A glutamate on a helix sat at the center of this site, with two binder tyrosines hydrogen-bonded to it and leucine and valine side chains close by. It belonged to a DUF2383 domain-containing protein from Eubacteriales, and the binder was a 114-residue nanobody. All structures and binding effects here came from modeling, and none was tested experimentally.

Target sequence: MSRYQLLLEELIKGLKMGVDAINAIESHIESADMKAEVLKQKAYYEKKILEGQVLKEDFKDSKTMATALETAFLKSMTKAKVMMDDSDAHIAEMLIQGCNMLIIELNQLVNHKDMDERICAYIQNILDQQQEHMDVLKKYL

Starting nanobody: QVQLVETGGGLVQPGGSLRLSCTASGFTFSSYYMTWYRQAPGKQRELVAVISISSGSANYTDSVRGRFTISRDNTKNMVYLQMNSLKPEDTAVYYCNVADNGSWGQGTQVTVSS

Co-folded model of the target and the binder:
Amino acid sequence: MSRYQLLLEELIKGLKMGVDAINAIESHIESADMKAEVLKQKAYYEKKILEGQVLKEDFKDSKTMATALETAFLKSMTKAKVMMDDSDAHIAEMLIQGCNMLIIELNQLVNHKDMDERICAYIQNILDQQQEHMDVLKKYL
Amino acid sequence: QVQLVETGGGLVQPGGSLRLSCTASGFTFSSYYMTWYRQAPGKQRELVAVISISSGSANYTDSVRGRFTISRDNTKNMVYLQMNSLKPEDTAVYYCNVADNGSWGQGTQVTVSS
């Protein structure tokens, strides 16, 4: 598997983790406006998953599984926190923490000098959107 | 400057078909994956389909899978959306876009009504 296919597989798994986290907590959100924002974010992740799978095919070749360790960690933290305290403010806090983790990881990837232009653009779109999502979520803390 | 021009919309009965076209300019068309989106009144713009640079891979949102087909012609800088078995729920303005980001065209209206 090419280096870019592995990177995109890892990123797609992270986006799927975002969808899983939203699925686990969306029924606990009381504010209609917050629920709408979170569901909009879920649709955004679903979109980027579909796009990432297509983009990955443009970098072909081998079949190596990307790690899912960070995906499992975030999912576990989100579910545990929601079970103990499912207030809108607590949910927003946990979602913001997940966004920050993803932003850090994606910036580390983009800072590599030899990154393919198409991959950088895909990642940068996610970075910008994650920041916008967090800024909306802050209003519910 | 990225320019995207969508055509082929119209009024059609449920179960009917339409073929949308998108002419793209202002970027190296064959280097980017292309997408179709749609926006119904009062709703957010949503992904419909995405196609790879070589047409070797395509993905669809679940609501259109099996009914819509995205294709492209890199020699003409065009992307297409074949829409079959149309339902009233498919009524929307349809937009193409360049995959990573870009300008939006004016879109093309598709209305499915009996």

Numbering runs sequentially along each chain, without an antibody scheme. That glutamate was target Glu51, and its partners were binder Tyr33 (CDR1) and Tyr37 (framework). The nanobody's CDR2 lay along target Leu50 through Asp58, while its framework reached target Lys40 and Lys47. Each mutant was built on and compared with the best design so far, the parent sequence.

The first mutant, Tyr33Arg with Ile51Met and Asn59Gln, was a large predicted regression. Binder Tyr33 had bonded to target Glu51 and rested on Leu55. In CDR2, Ile51 had only grazed target Val54, while Asn59 had bonded to Gln53 and the Leu50 backbone. Arginine might seem a natural partner for glutamate, but no reliable pose emerged to show what any swap did.

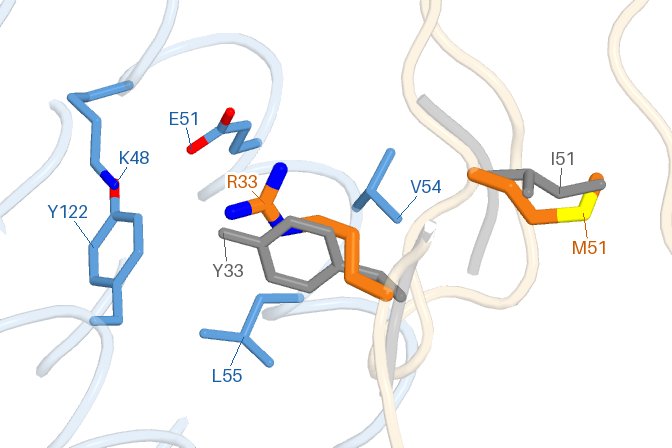
Tyr33Arg and Ile51Met on the parent pose near target Glu51, Val54 and Leu55, with old side chains gray, new ones orange and target residues blue. Each close-up shows one of several predicted models, with close polar atoms joined by dashes; the text follows the consensus of the predictions, so the two can differ.

For Ser31Lys, Tyr33Asn and Ser54Ile, predicted binding was greatly diminished. Ser31 in CDR1 and Ser54 in CDR2 had merely brushed target Arg118 and Asp58, respectively. The model could not place this mutant with confidence. Small, polar asparagine may have covered target Leu55 poorly, though the other swaps could equally have been responsible.

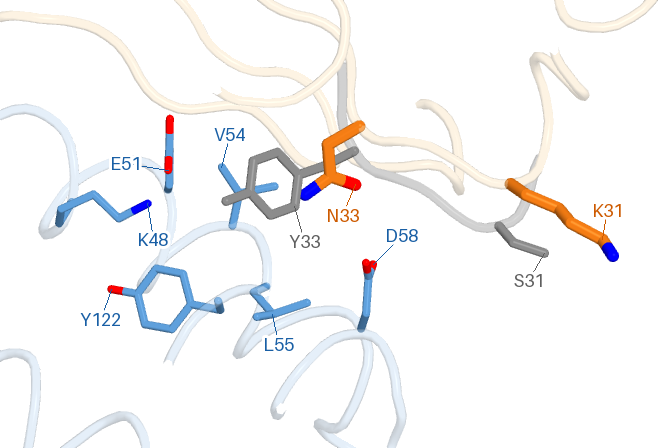
Tyr33Asn and Ser31Lys near target Glu51, Val54 and Leu55.

With Asn59His alone, the modeled hold on the target loosened sharply. Besides hydrogen bonding, the asparagine had nestled against target Leu50 and Val54. Histidine gave no trustworthy pose, perhaps because its rigid, polar ring fitted that spot badly.

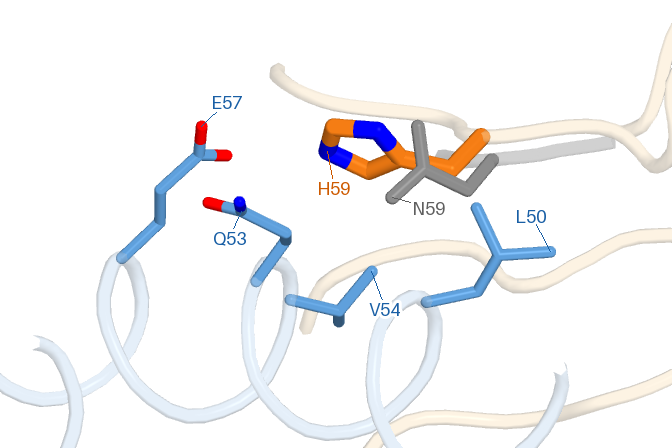
Asn59His beside target Leu50, Gln53 and Val54.

Following Tyr32Trp and Ser52Tyr, the complex was predicted to be far less stable. Tyr32 in CDR1 had hydrogen-bonded to target Glu117, and Ser52 in CDR2 had lightly touched Val54 and Asp58. Both swaps added bulk, so crowding was plausible, but the pose was too uncertain to tell.

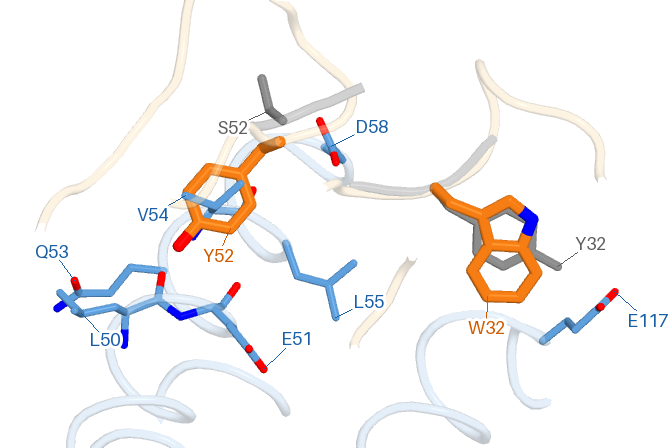
Ser52Tyr and Tyr32Trp on the parent pose near target Val54, Asp58 and Glu117.

Once Tyr33Ile, Ala58Thr and Ala99Tyr were introduced, the nanobody became a much tighter predicted binder. Ile33 gave up the hydrogen bond to target Glu51 but still packed against it and Leu55. In CDR3, where alanine had made no steady contact, Tyr99 reached target Glu51, Ala121, Tyr122 and Asn125, plausibly adding useful buried surface. Thr58 in CDR2 skimmed target Val54 much as alanine had.

Nearby, binder Ser54 and Ser55 gained backbone bonds to target Asp58, and Asn59 lost its bond to the Leu50 backbone. The swaps shared the credit, and this became the parent sequence.

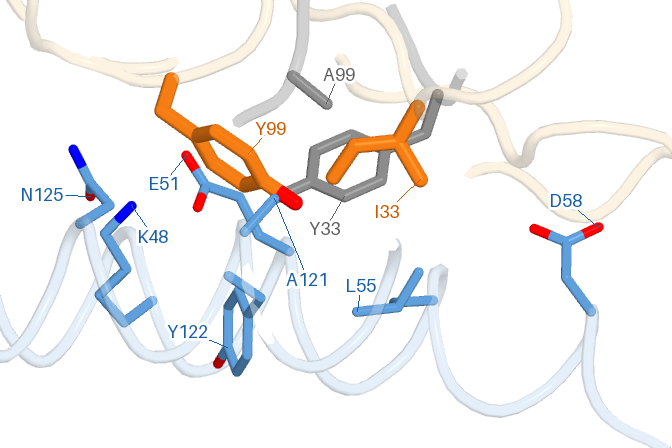
Tyr33Ile and Ala99Tyr among target Glu51, Leu55, Ala121, Tyr122 and Asn125.

Asp100Trp, in CDR3, was a predicted improvement and was carried forward. It traded a salt bridge with target Lys47 for packing on Ala121. Exposed salt bridges often contribute little because water competes for both charges, so covering a small nonpolar residue may have been worth more. Binder Thr35 also gained a hydrogen bond to target Glu51 and Tyr32 settled against Arg118, although CDR2 shed some contacts.

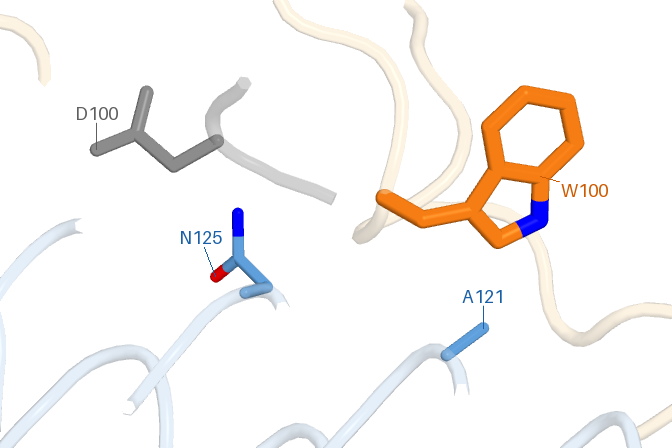
Asp100Trp beside target Ala121 and Asn125, with the old binder laid onto the new pose.

For the CDR2 pair Ile53Ala and Asn59Ile, computed binding was enhanced. Ala53 no longer packed on target Asp58 but kept its backbone bond there, and binder Ser54 now bonded to Asp58 through both backbone and side chain. Ile59 replaced a hydrogen bond to target Gln53 with packing across Leu50, Gln53 and Val54, a largely nonpolar patch that should suit it. Both swaps entered the parent sequence.

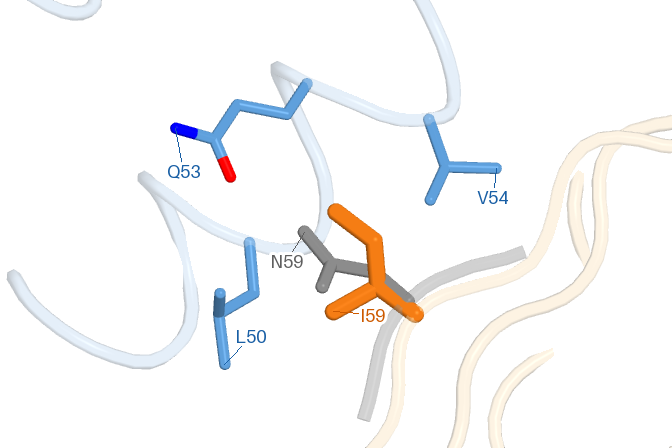
Asn59Ile against target Leu50, Gln53 and Val54.

With Tyr32Trp and Ser54His, the predicted hold was essentially unchanged, so the parent sequence stayed. Trp32 spread from target Arg118 onto Glu117 and Ala121, while His54 exchanged serine's side-chain bond to Asp58 for packing. Binder Tyr37 lost its packing on target Lys47, and Tyr99 its backbone bond to Lys48. Gains and losses apparently canceled.

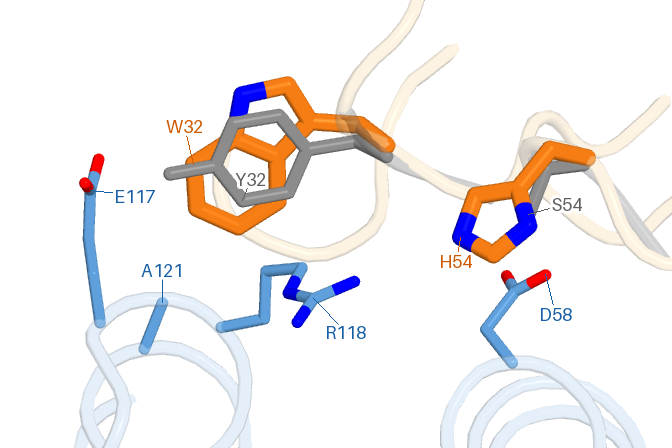
Tyr32Trp and Ser54His near target Asp58, Glu117, Arg118 and Ala121.

Following Ser31Phe, Tyr32His and Ser55Leu, the modeled complex was much less stable and had no dependable pose. Binder residues 31 and 32 had faced target Arg118, while Ser55 in CDR2 had lain against Glu57 and bonded through its backbone to Asp58. Leucine may have been unwelcome on that acidic stretch, but its effect was not isolated.

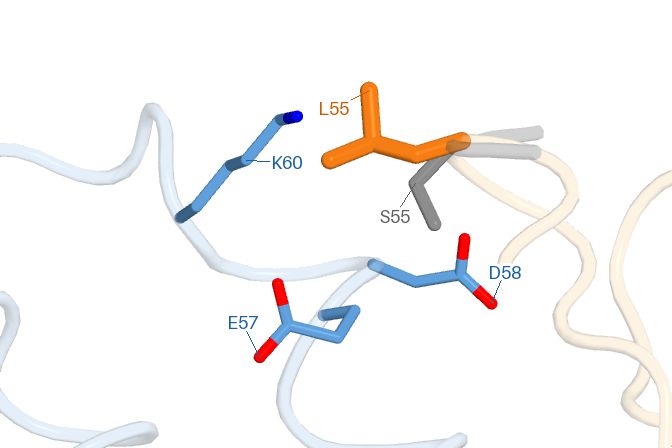
Ser55Leu on the parent pose near target Glu57, Asp58 and Lys60.

Once Ile33Leu and Ile59Asn were in, the nanobody was predicted to bind neither more tightly nor more weakly, and neither swap was kept. Leu33 still covered target Val54 and Leu55 but left Glu51. Asn59 traded its packing for the old bond to target Gln53. This suggested some latitude at both positions, and cautioned against crediting Ile59 alone for the earlier gain.

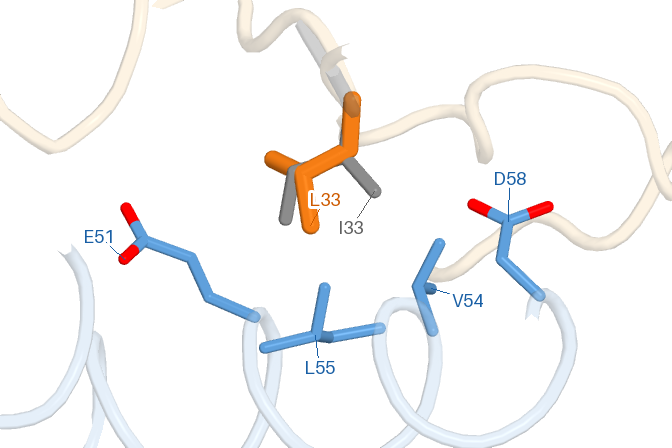
Ile33Leu near target Glu51, Val54 and Leu55.

Ser31Gln with Ile33Phe and Ser52His was a predicted step back. Gln31 hardly reached the target, Phe33 kept isoleucine's partners, and His52 added packing on target Val54 and Glu57 plus a bond to Asp58. However, framework Leu47 lost target Lys47 and Leu50, and binder Val50 lost Glu51. The larger side chains may have levered the neighboring surface away.

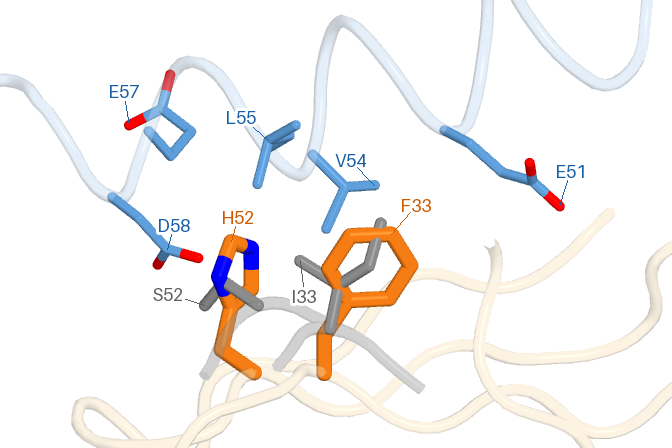
Ile33Phe and Ser52His along target Glu51, Val54, Leu55, Glu57 and Asp58.

For Tyr99Val alone, predicted binding was diminished. The tyrosine had packed on target Ala121 and Tyr122, bonded to the Arg118 backbone, and used its own backbone to bond to Lys48 and Asn125. Valine kept only the Lys48 bond and leaned on target Glu51 instead. It was probably too short to span the two helices.

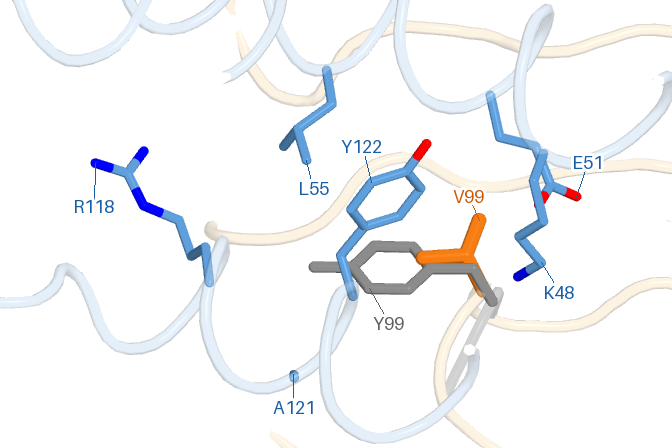
Tyr99Val among target Lys48, Glu51, Arg118, Ala121 and Tyr122.

With Ile33Phe, Ser57Phe and Tyr99Trp, the computed hold loosened drastically, leaving no credible pose. Ser57 in CDR2 had rested on target Glu57, and the other two residues had occupied the middle of the interface. Enlarging all three may have overfilled it, and tryptophan also lacked the hydroxyl of Tyr99.

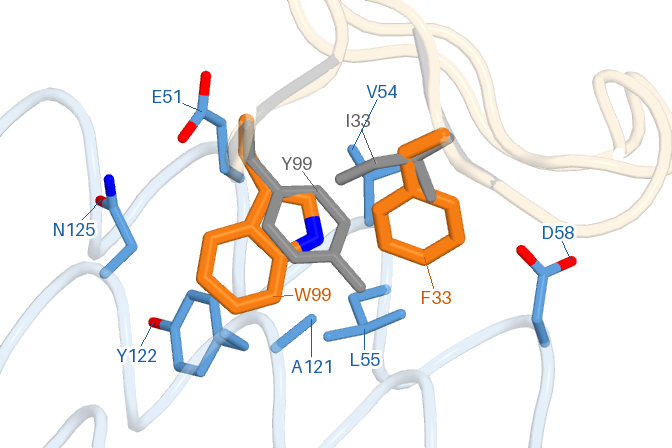
Tyr99Trp and Ile33Phe on the parent pose near target Glu51, Leu55, Ala121 and Tyr122.

Following Tyr32Phe, Ile33Phe and Ile51Tyr, the complex was expected to be far less stable. These binder positions had met target Arg118, the Glu51 to Leu55 patch and, faintly, Val54. No clear pose formed. Residue 51 usually points into a nanobody's core, so tyrosine there might have distorted CDR2.

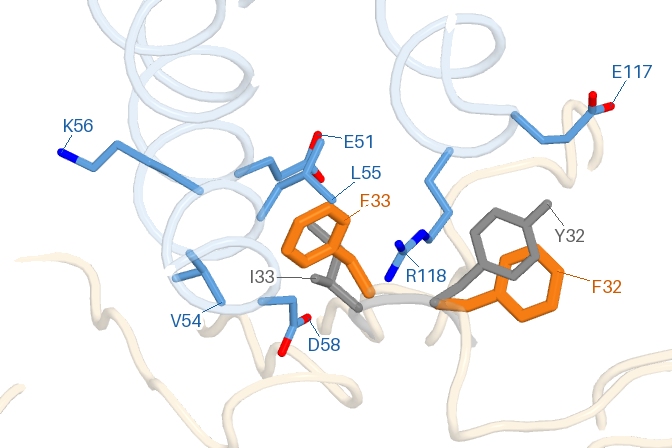
Ile33Phe and Tyr32Phe on the parent pose near target Val54, Leu55 and Arg118.

Once Thr35Ser, Val50Gly and Tyr99Thr were introduced, the nanobody became a weaker predicted binder and docked differently. Ser35 in CDR1 lacked threonine's bond to target Glu51, and Gly50 in CDR2 lacked valine's packing on Glu51 and Val54. Thr99 ended up at target Lys16. Trimming these side chains together probably removed the shape that set the original orientation.

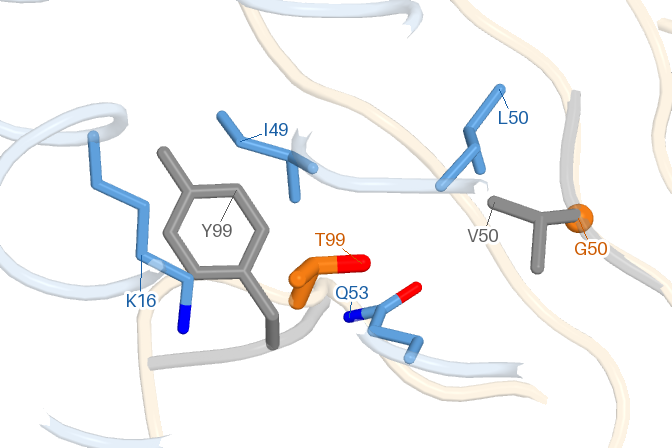
Tyr99Thr and Val50Gly near target Lys16, Leu50 and Gln53, with the old binder laid onto the new pose.

Tyr32Phe with Ile51Tyr and Ser55Arg was a large predicted regression, without a convincing pose. Arginine offered a complementary charge to Ser55's partners, target Glu57 and Asp58, but did not rescue the combination. The other two swaps had also appeared together in an earlier poor mutant, which cast suspicion on that pair.

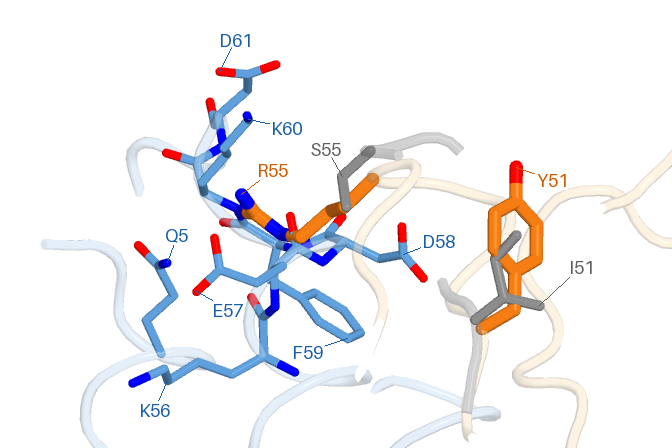
Ser55Arg and Ile51Tyr on the parent pose near target Glu57, Asp58 and Lys60.

For Ser31Asp alone, modeled binding was severely diminished. The serine had only brushed target Arg118, which might have been expected to welcome an acid. Instead the model found no reliable pose, and the contacts did not explain why.

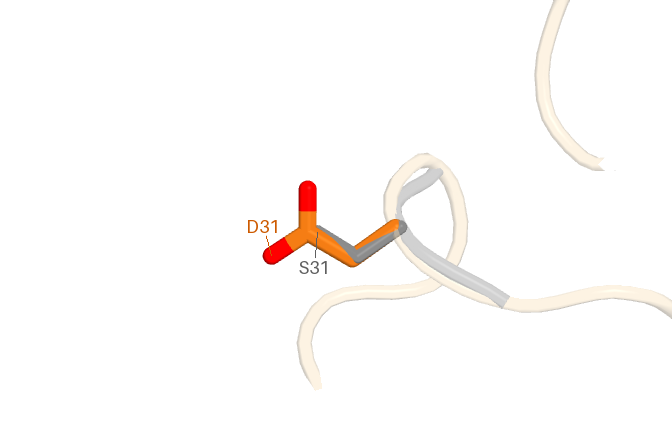
Ser31Asp on the parent pose, with no target residue close enough to draw.

With Ile33Tyr, Ala53Ile and Ile59Asn, all returns to starting residues, the predicted hold loosened greatly and the pose became uncertain. These binder positions had covered target Glu51 through Asp58. The mutant differed only at residue 33 from the well-posed parent sequence obtained after Asp100Trp. That implicated Tyr33, which perhaps competed for space with the enlarged CDR3.

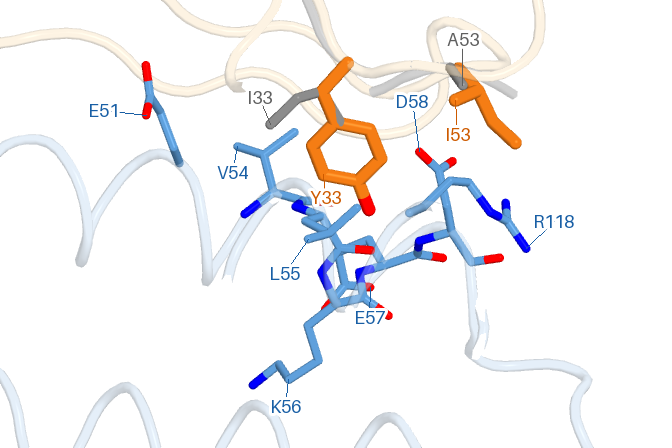
Ile33Tyr and Ala53Ile on the parent pose near target Glu51, Leu55 and Asp58.

The best design overall therefore carried Tyr33Ile, Ile53Ala, Ala58Thr, Asn59Ile, Ala99Tyr and Asp100Trp. It was predicted to bind far better than the start, with a confidently modeled interface.

Final nanobody: QVQLVETGGGLVQPGGSLRLSCTASGFTFSSYIMTWYRQAPGKQRELVAVISASSGSTIYTDSVRGRFTISRDNTKNMVYLQMNSLKPEDTAVYYCNVYWNGSWGQGTQVTVSS

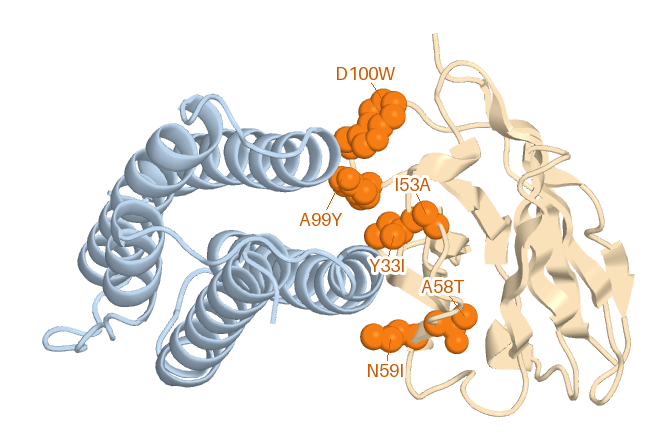
The final complex, with the target pale blue, the binder pale orange and changed side chains as orange spheres.

For this target, the predictions favored a binder that gripped the helix bearing Glu51 and reached across to the one bearing Ala121. Tyrosine at binder position 99 made that bridge better than valine, and tryptophan at 100 beat aspartate by covering target Ala121. A medium aliphatic residue at 33, isoleucine or leucine, suited target Val54 and Leu55, with binder Thr35 and Tyr37 supplying hydrogen bonds to Glu51.

Binder Leu47, Val50 and Ile59 covered the patch around target Leu50 and Val54, though asparagine also appeared workable at 59. Small residues at binder positions 53 to 55 presented backbone and hydroxyl groups to target Asp58, and an aromatic at 32 rested on Arg118.

The predictions argued against aspartate at 31, histidine at 59, shortening Tyr99, and tyrosine at 33 alongside the enlarged CDR3. Bulky rings at 33, 51, 52 or 57 also fared poorly, although those swaps came in combinations and their individual effects remained uncertain.